A histidine sits in the middle of the surface we are going to look at, on a strand just past a short glycine-serine loop. It belongs to our target, a type II toxin-antitoxin system HicA family toxin from Listeria booriae, and facing it is a 94-residue helical minibinder. Every structure and outcome here is computed, with no measured affinity behind it.

Here is the target: MTPKQMIKLLRQNGFKKVTQRGSHLKMYHPVTERTVIIPMHNQDLGKGLEQCILKAGGSTLTPAYMQ

And here is the starting binder: NEPLPGETASERLARLMFLMYDILARLVRRRLAELGYGESEEDVPESLVRRITDEIHDILVYEMYSGRFVPRSEEDMRREARRKLREYERIYNQ

Modelled complex:
């Protein structure tokens, strides 16, 4: 998925944008207290990084294309 | 690299990723100055530093998330940043 798609998914699951360093966005979920970093430099995260970010964000996150 | 009071594991990892970014950006700037992209470090174009740093840091973010790189100290982070910068230069000096 793209970084924009990942950010949208995380926002739909209650994550908020916090701050950014270069092209790397930090998002935080105020209830679960989980924090993730999303690289926004490339148009595609790649499957490896996509899975790592989803795992860090919580086991219940599901990309829309995998419904 | 010690956890801050009340810091969760995911907050710590994100903090270390941003610390790694800052360390890498400083090394990139210094190296670009050595290569003549500015008369001193402060004269190196910020956009060039950011472009190269972002490219290298993308790799480090994946390696930190996946557990391939687990920094135990700030020196571990500096050493890894130097290694990644050398690899980057080797690819682009071909």
């Amino acid at each position: 998925m793209t970084p924009k798609q990942m950010i949208k998914l995380l926002r739909q699951n209650g994550f908020k944008k916090v701050t950014q360093r270069g092209s790397h966005l930090k998002m935080y979920h105020p209830v679960t207290e989980r924090t993730v970093i999303i690289p926004m430099h490339n148009q595609d995260l790649g499957k490896g990084l996509e899975q790592c970010i989803l795992k860090a964000g919580g086991s219940t996150l599901t990309p829309a294309y995998m419904q | 690299n010690e956890p801050l009071p009340g810091e969760t594991a995911s907050e710590r990892l994100a903090r270390l990723m941003f610390l790694m970014y800052d360390i890498l950006a400083r090394l990139v700037r210094r190296r670009l100055a050595e290569l003549g992209y500015g008369e001193s470090e402060e004269d190196v174009p910020e956009s060039l530093v950011r472009r190269i740093t972002d490219e290298i840091h993308d790799i480090l973010v994946y390696e930190m998330y996946s557990g391939r790189f687990v920094p135990r100290s700030e020196e571990d982070m500096r050493r890894e940043a130097r290694r990644k910068l050398r690899e980057y230069e080797r690819i682009y000096n071909q």

That histidine is the target's His24. From the binder's first helix, Phe18 lies against it and against the target's Gln20, Arg21, Lys26 and Ile37. From the second helix, His57 and Asp58 hydrogen-bond to it, while Tyr62 and Tyr65 reach a target helix. Each variant is made from, and compared with, the best design so far, which we'll call the reference.

We begin in the binder's first helix, with Ser10 to Thr, Ala14 to Glu, Phe18 to Leu and Tyr21 to His. Predicted affinity goes down sharply. In the reference, Ala14 fits against the target's Thr35 and Ile37, where a charged glutamate may be unwelcome. But the variant cannot be placed reliably on the target, and we can't single out a mutation.

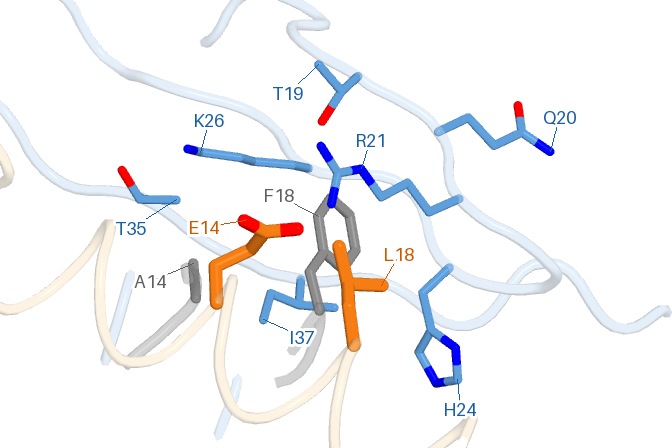
Phe18 to Leu and Ala14 to Glu, with old side chains gray, new ones orange, and target residues, including His24, Thr35 and Ile37, blue. Throughout, dashed lines are the polar contacts of just the one model drawn; only those that persist from model to model count as bonds in the text.

Now take Glu11 to Asn with Glu55 to Gln. In terms of predicted binding, this is neither a gain nor a loss. Asn11 hydrogen-bonds to the target's Thr35 and the backbone of Glu33, while Gln55 loosens the glutamate's contact with target His41. The effects may cancel, or both may be small. We keep the reference.

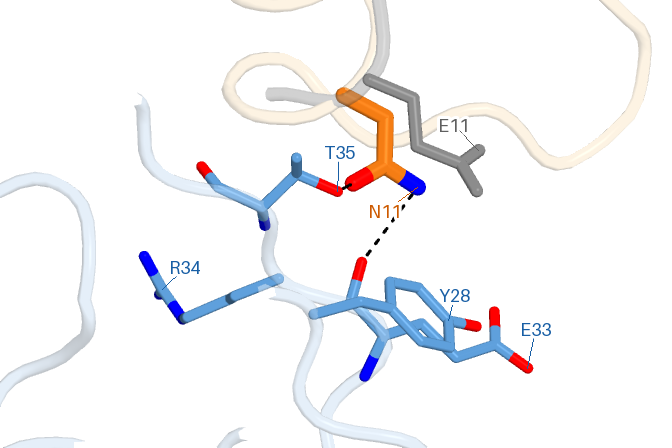
Glu11 to Asn, beside the target's Tyr28, Glu33 and Thr35.

With Phe18 to Tyr and Asp58 to Leu, modelled binding trails the reference badly, and no dependable complex emerges. Leucine cannot make the aspartate's hydrogen bonds to the target's His24 and His41, and tyrosine adds a hydroxyl to a closely surrounded ring. Either could be costly.

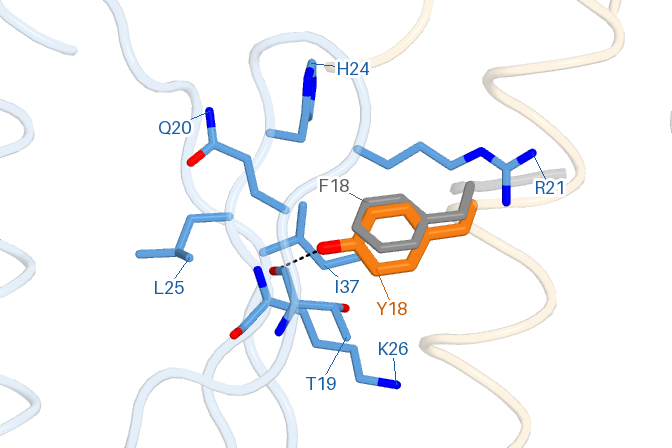
Phe18 to Tyr, among the target's Arg21, His24, Lys26 and Ile37.

His57 to Met, alone in the second helix, is predicted to leave us a better binder. The old histidine hydrogen-bonds to target His24, whereas methionine only grazes it. Elsewhere, the binder's Asp22 now rests against target Arg21, its salt-bridge partner. Perhaps a flexible, nonpolar side chain lets its neighbours settle, though the contacts don't really explain the gain. This becomes the reference.

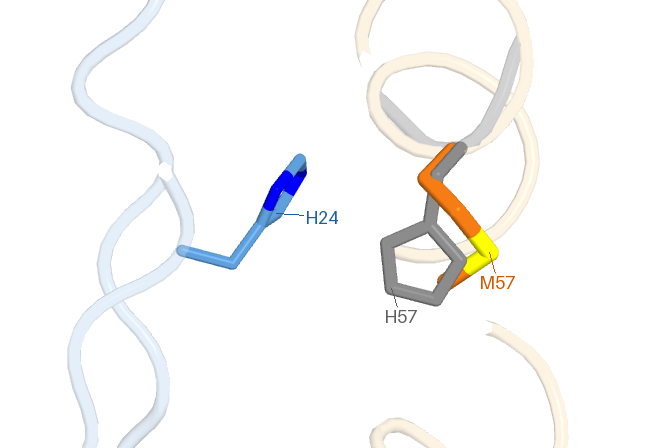
His57 to Met, next to the target's His24.

Introduced into that design, Met17 to Phe and Val61 to Thr severely impair computed binding. Phe17 still meets target Ile37, and Thr61 leans on target Pro39, but the binder's Phe18 loses touch with His24. A bulkier ring next door, or a hydroxyl in a greasy spot, may disturb the fit.

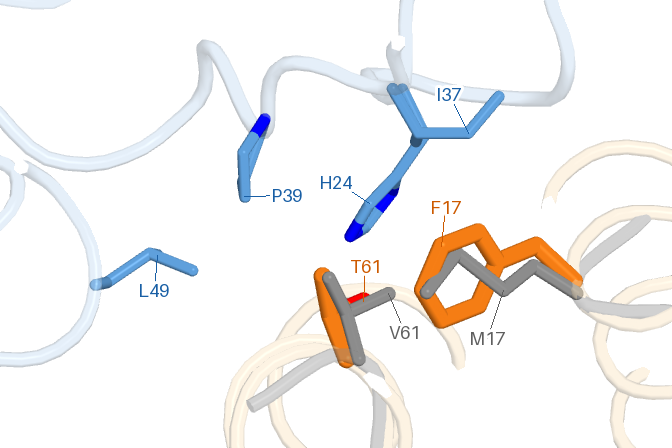
Val61 to Thr and Met17 to Phe, with the target's His24, Ile37, Pro39 and Leu49.

For Tyr21 to Gln with Tyr65 to Val, predicted affinity falls steeply. In the reference, Tyr21 covers the target's Arg21 and Gly22, while Tyr65 hydrogen-bonds to the backbone of target Ile37 and lies against Leu49, Cys52, Ile53 and Ala56. Valine has neither that reach nor the hydroxyl, a plausible problem, although we have no trustworthy structure to check.

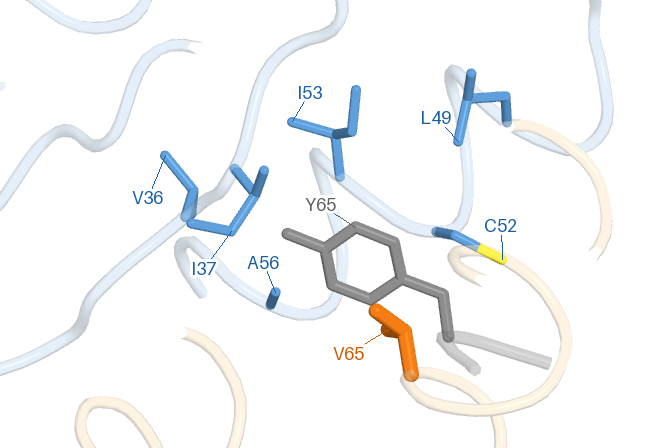
Tyr65 to Val, facing the target's Ile37, Leu49, Cys52 and Ile53.

Next come Glu11 to Arg and Glu87 to Ile. In terms of modelled binding, they are an improvement. Glu11 sits near a like charge, the target's Glu33; Arg11 forms a salt bridge with it and rests on target Thr35, against which the binder's Ser10 stops packing. Position 87, in the third helix, has no lasting target contact either way. The charge reversal is the likelier explanation, though it isn't isolated, and both mutations go forward.

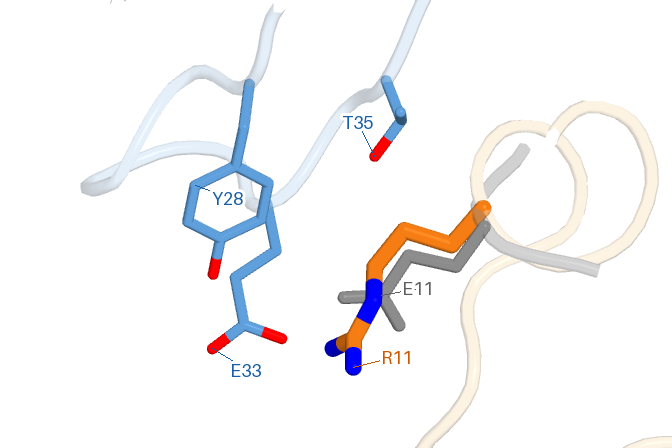
Glu11 to Arg, near the target's Tyr28, Glu33 and Thr35.

With Met17 to Ile, Arg50 to Glu, Glu55 to Pro and Ser66 to Thr, expected binding surpasses the reference. Ile17 keeps the contact with target Ile37, Glu50 keeps the one with Gly22, and Thr66, like the serine, only brushes Cys52. Pro55 gives up target His41, and proline usually strains a helix. The binder's Tyr21 also lets go of Gly22, and its Tyr62 of Gly48 and Leu49. So the contacts leave this gain unexplained. All four mutations join the reference.

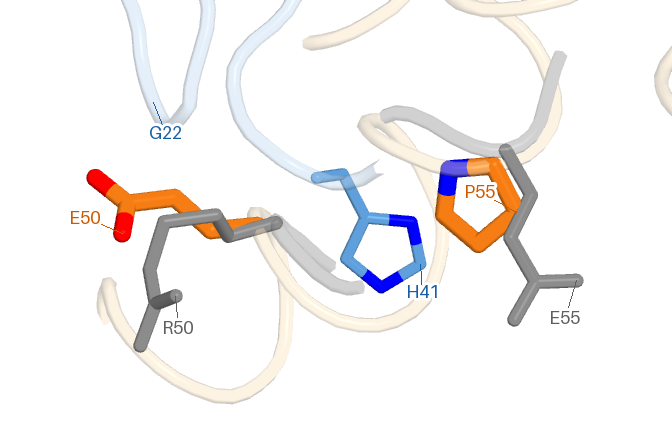
Arg50 to Glu and Glu55 to Pro, with the target's Gly22 and His41.

Asn93 to Gly is predicted to leave binding essentially unchanged. This position is in the binder's tail, where neither residue steadily engages the target, so there is presumably little to alter. Asn93 stays.

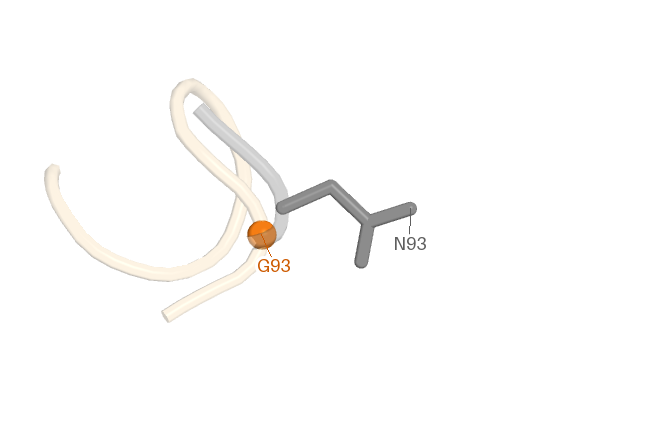
Asn93 to Gly, with no target residue close enough to draw.

Introduced by itself, Asp54 to Ser impairs predicted binding. From the second helix, the aspartate nestles against the target's Gly22, Ser23 and His24, hydrogen-bonding to both the backbone and the side chain of Ser23. Serine keeps only the side-chain bond. The binder's Glu50 picks up a bond to that backbone, but apparently this cannot replace the aspartate's close fit.

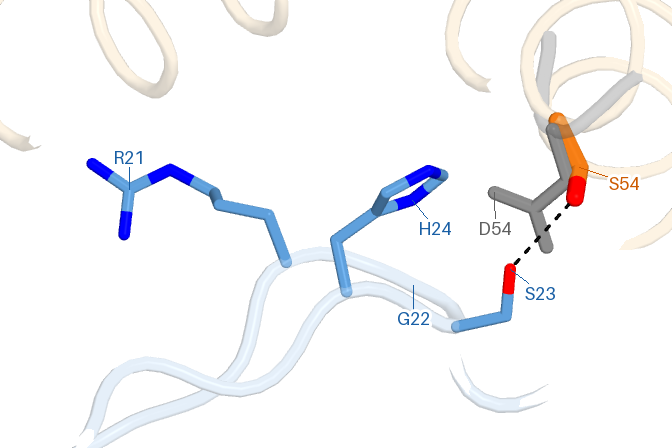
Asp54 to Ser, alongside the target's Gly22, Ser23 and His24.

What about Phe18 to Met with Asp54 to Asn? Predicted affinity drops a long way, and the binder's placement becomes uncertain. Methionine removes the flat ring that lies against the target's strands, and asparagine keeps the aspartate's shape beside target Ser23 but removes its charge. Both helices may lose their grip together.

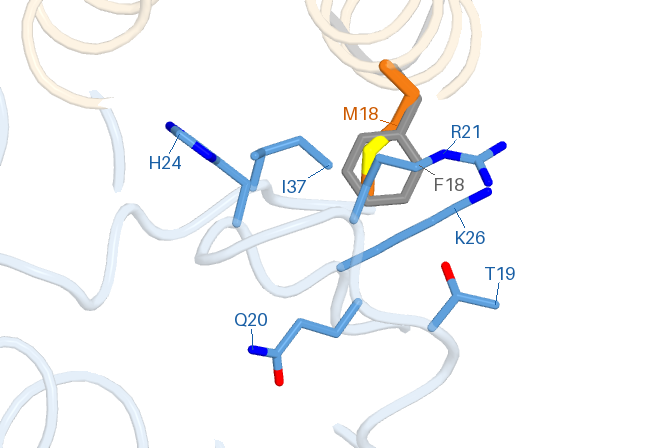
Phe18 to Met, amid the target's Thr19, Arg21, His24 and Ile37.

Back in the first helix, we combine Ser10 to Leu, Arg11 to Asn, Phe18 to Gln and Tyr21 to Trp. For computed binding, this is a large step backward. Leu10 loses the serine's bond to the target's Thr35 backbone, and Asn11 trades the Glu33 salt bridge for backbone hydrogen bonds. Gln18 bonds to the target's Thr19 and Arg21 but leaves His24, while Trp21 spreads onto Gly22. The binder's Thr8 also loses its bond to the Glu33 backbone. The new contacts seem not to repay the losses.

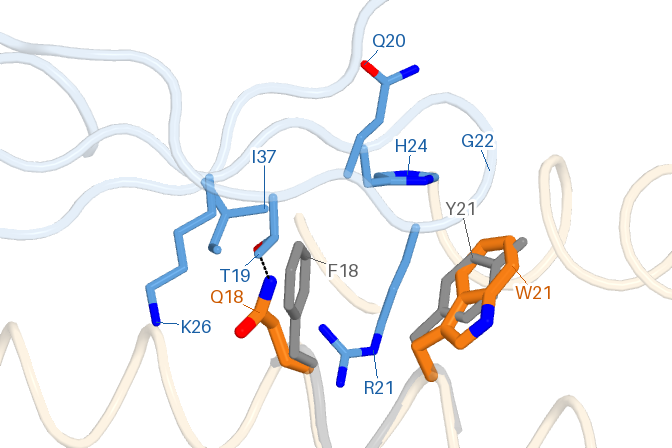
Phe18 to Gln and Tyr21 to Trp, with the target's Thr19, Arg21, Gly22 and His24.

With Tyr21 to Lys, Asp54 to Leu, Met57 to Asn and Val61 to Phe, modelled binding lags far behind the reference. Lacking a credible complex, we can only reason from the old contacts. Lysine would bring positive charge up to target Arg21, leucine cannot hydrogen-bond to Ser23 as the aspartate does, and phenylalanine might crowd target Pro39.

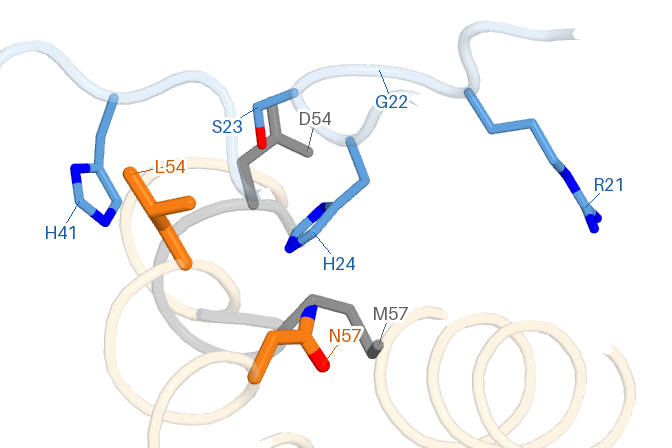
Asp54 to Leu and Met57 to Asn, near the target's Ser23, His24 and His41.

Tyr21 to Phe with Tyr65 to Lys is predicted to make a much poorer binder, with no well-defined position on the target. The first mutation merely removes a hydroxyl near target Arg21. The second offers a charge to the target's nonpolar Leu49, Cys52 and Ile53, which looks more damaging, although the pair doesn't prove it.

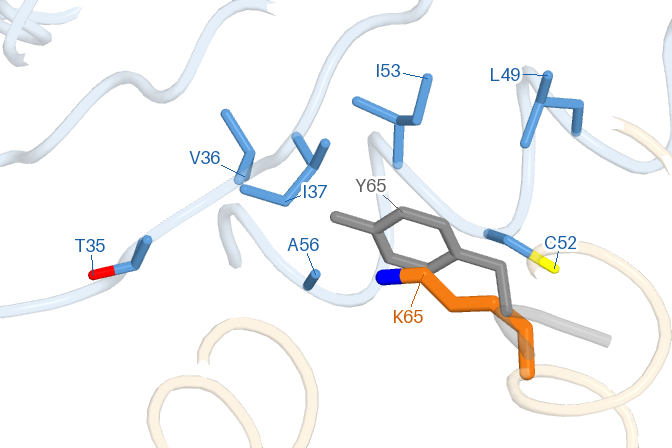
Tyr65 to Lys, opposite the target's Ile37, Leu49, Cys52 and Ile53.

Introduced together, Ala14 to Pro, Tyr21 to Arg, Tyr65 to Glu and Thr66 to Ser greatly weaken expected binding. The bound arrangement is again uncertain. Proline could distort the first helix, the new arginine could repel the target's own Arg21, and glutamate seems no better suited than lysine to that nonpolar patch.

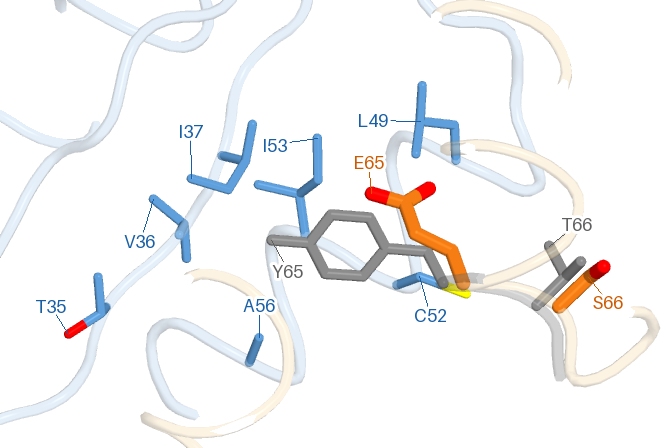
Tyr65 to Glu and Thr66 to Ser, laid onto the earlier design's pose, by the target's Ile37, Cys52 and Ile53.

Toward the binder's amino terminus, we have Gly6 to Glu, Thr8 to Ser, Ala9 to Tyr and Phe18 to Met. Predicted affinity goes down. Glu6 gains a salt bridge to target Arg34, but Ser8 drops the threonine's bond to the Glu33 backbone, and Tyr9 finds no steady partner. Met18 holds the target's Arg21, Lys26 and Ile37 while losing Thr19, Gln20 and His24. A salt bridge at the rim apparently doesn't offset all that.

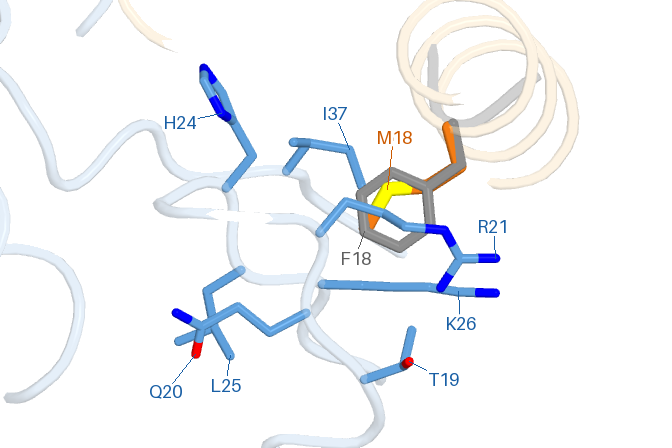
Phe18 to Met, with the target's Arg21, His24, Lys26 and Ile37.

Consider Ser10 to Asn, Phe18 to Pro, Glu50 to Gln and Asp58 to Glu. In terms of predicted binding, they are a major setback, and give no convincing complex. Proline removes the ring and may kink the first helix, while the longer Glu58 may overshoot the target's His24 and His41.

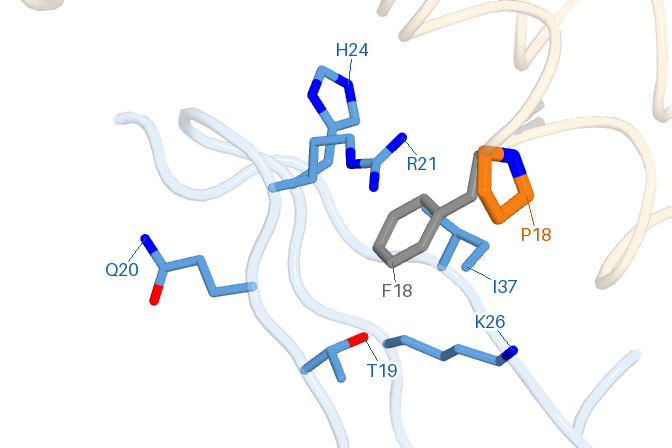
Phe18 to Pro, beside the target's Gln20, Arg21, His24 and Ile37.

The best design, then, carries Glu11 to Arg, Met17 to Ile, Arg50 to Glu, Glu55 to Pro, His57 to Met, Ser66 to Thr and Glu87 to Ile. It is predicted to bind far better than the starting binder, with a confidently modelled interface.

Here is its sequence: NEPLPGETASRRLARLIFLMYDILARLVRRRLAELGYGESEEDVPESLVERITDPIMDILVYEMYTGRFVPRSEEDMRREARRKLRIYERIYNQ

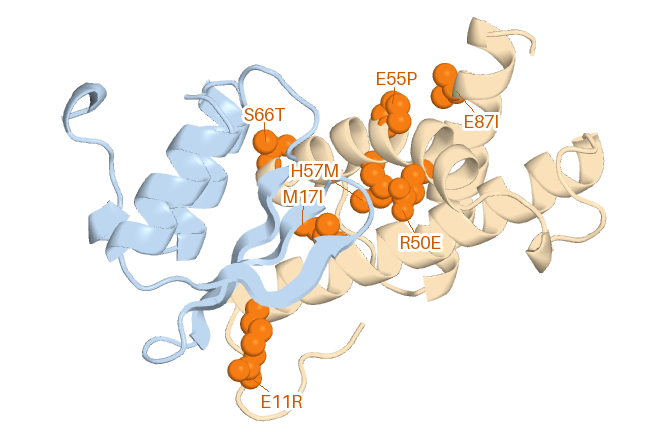
The whole final complex, with the target pale blue, the binder pale orange, and side chains that differ from the start as orange spheres.

So what does this target want? On the binder's first helix, the predictions favor phenylalanine at 18, spanning the target's strands around His24, with a small residue at 14 and an aliphatic one at 17 against Ile37. They favor arginine at 11, opposite target Glu33, and retain the binder's Thr8 and Ser10 for backbone hydrogen bonds, and its Tyr21 and Asp22 around target Arg21.

On the second helix, they favor aspartate at 54 for the target's Ser23 loop and methionine over histidine at 57, both supported by single mutations. They also favor keeping Asp58 for the target's His24 and His41, and Tyr65 for its nonpolar helix patch.

The predictions argue against shortening Asp54, replacing Phe18 or Tyr21, putting a small or charged residue at 65, and placing proline at 14 or 18. Apart from Asp54, those warnings come from combined mutations, so hold them more loosely. And an extra hydrogen bond, as we've seen, is no guarantee of better predicted binding.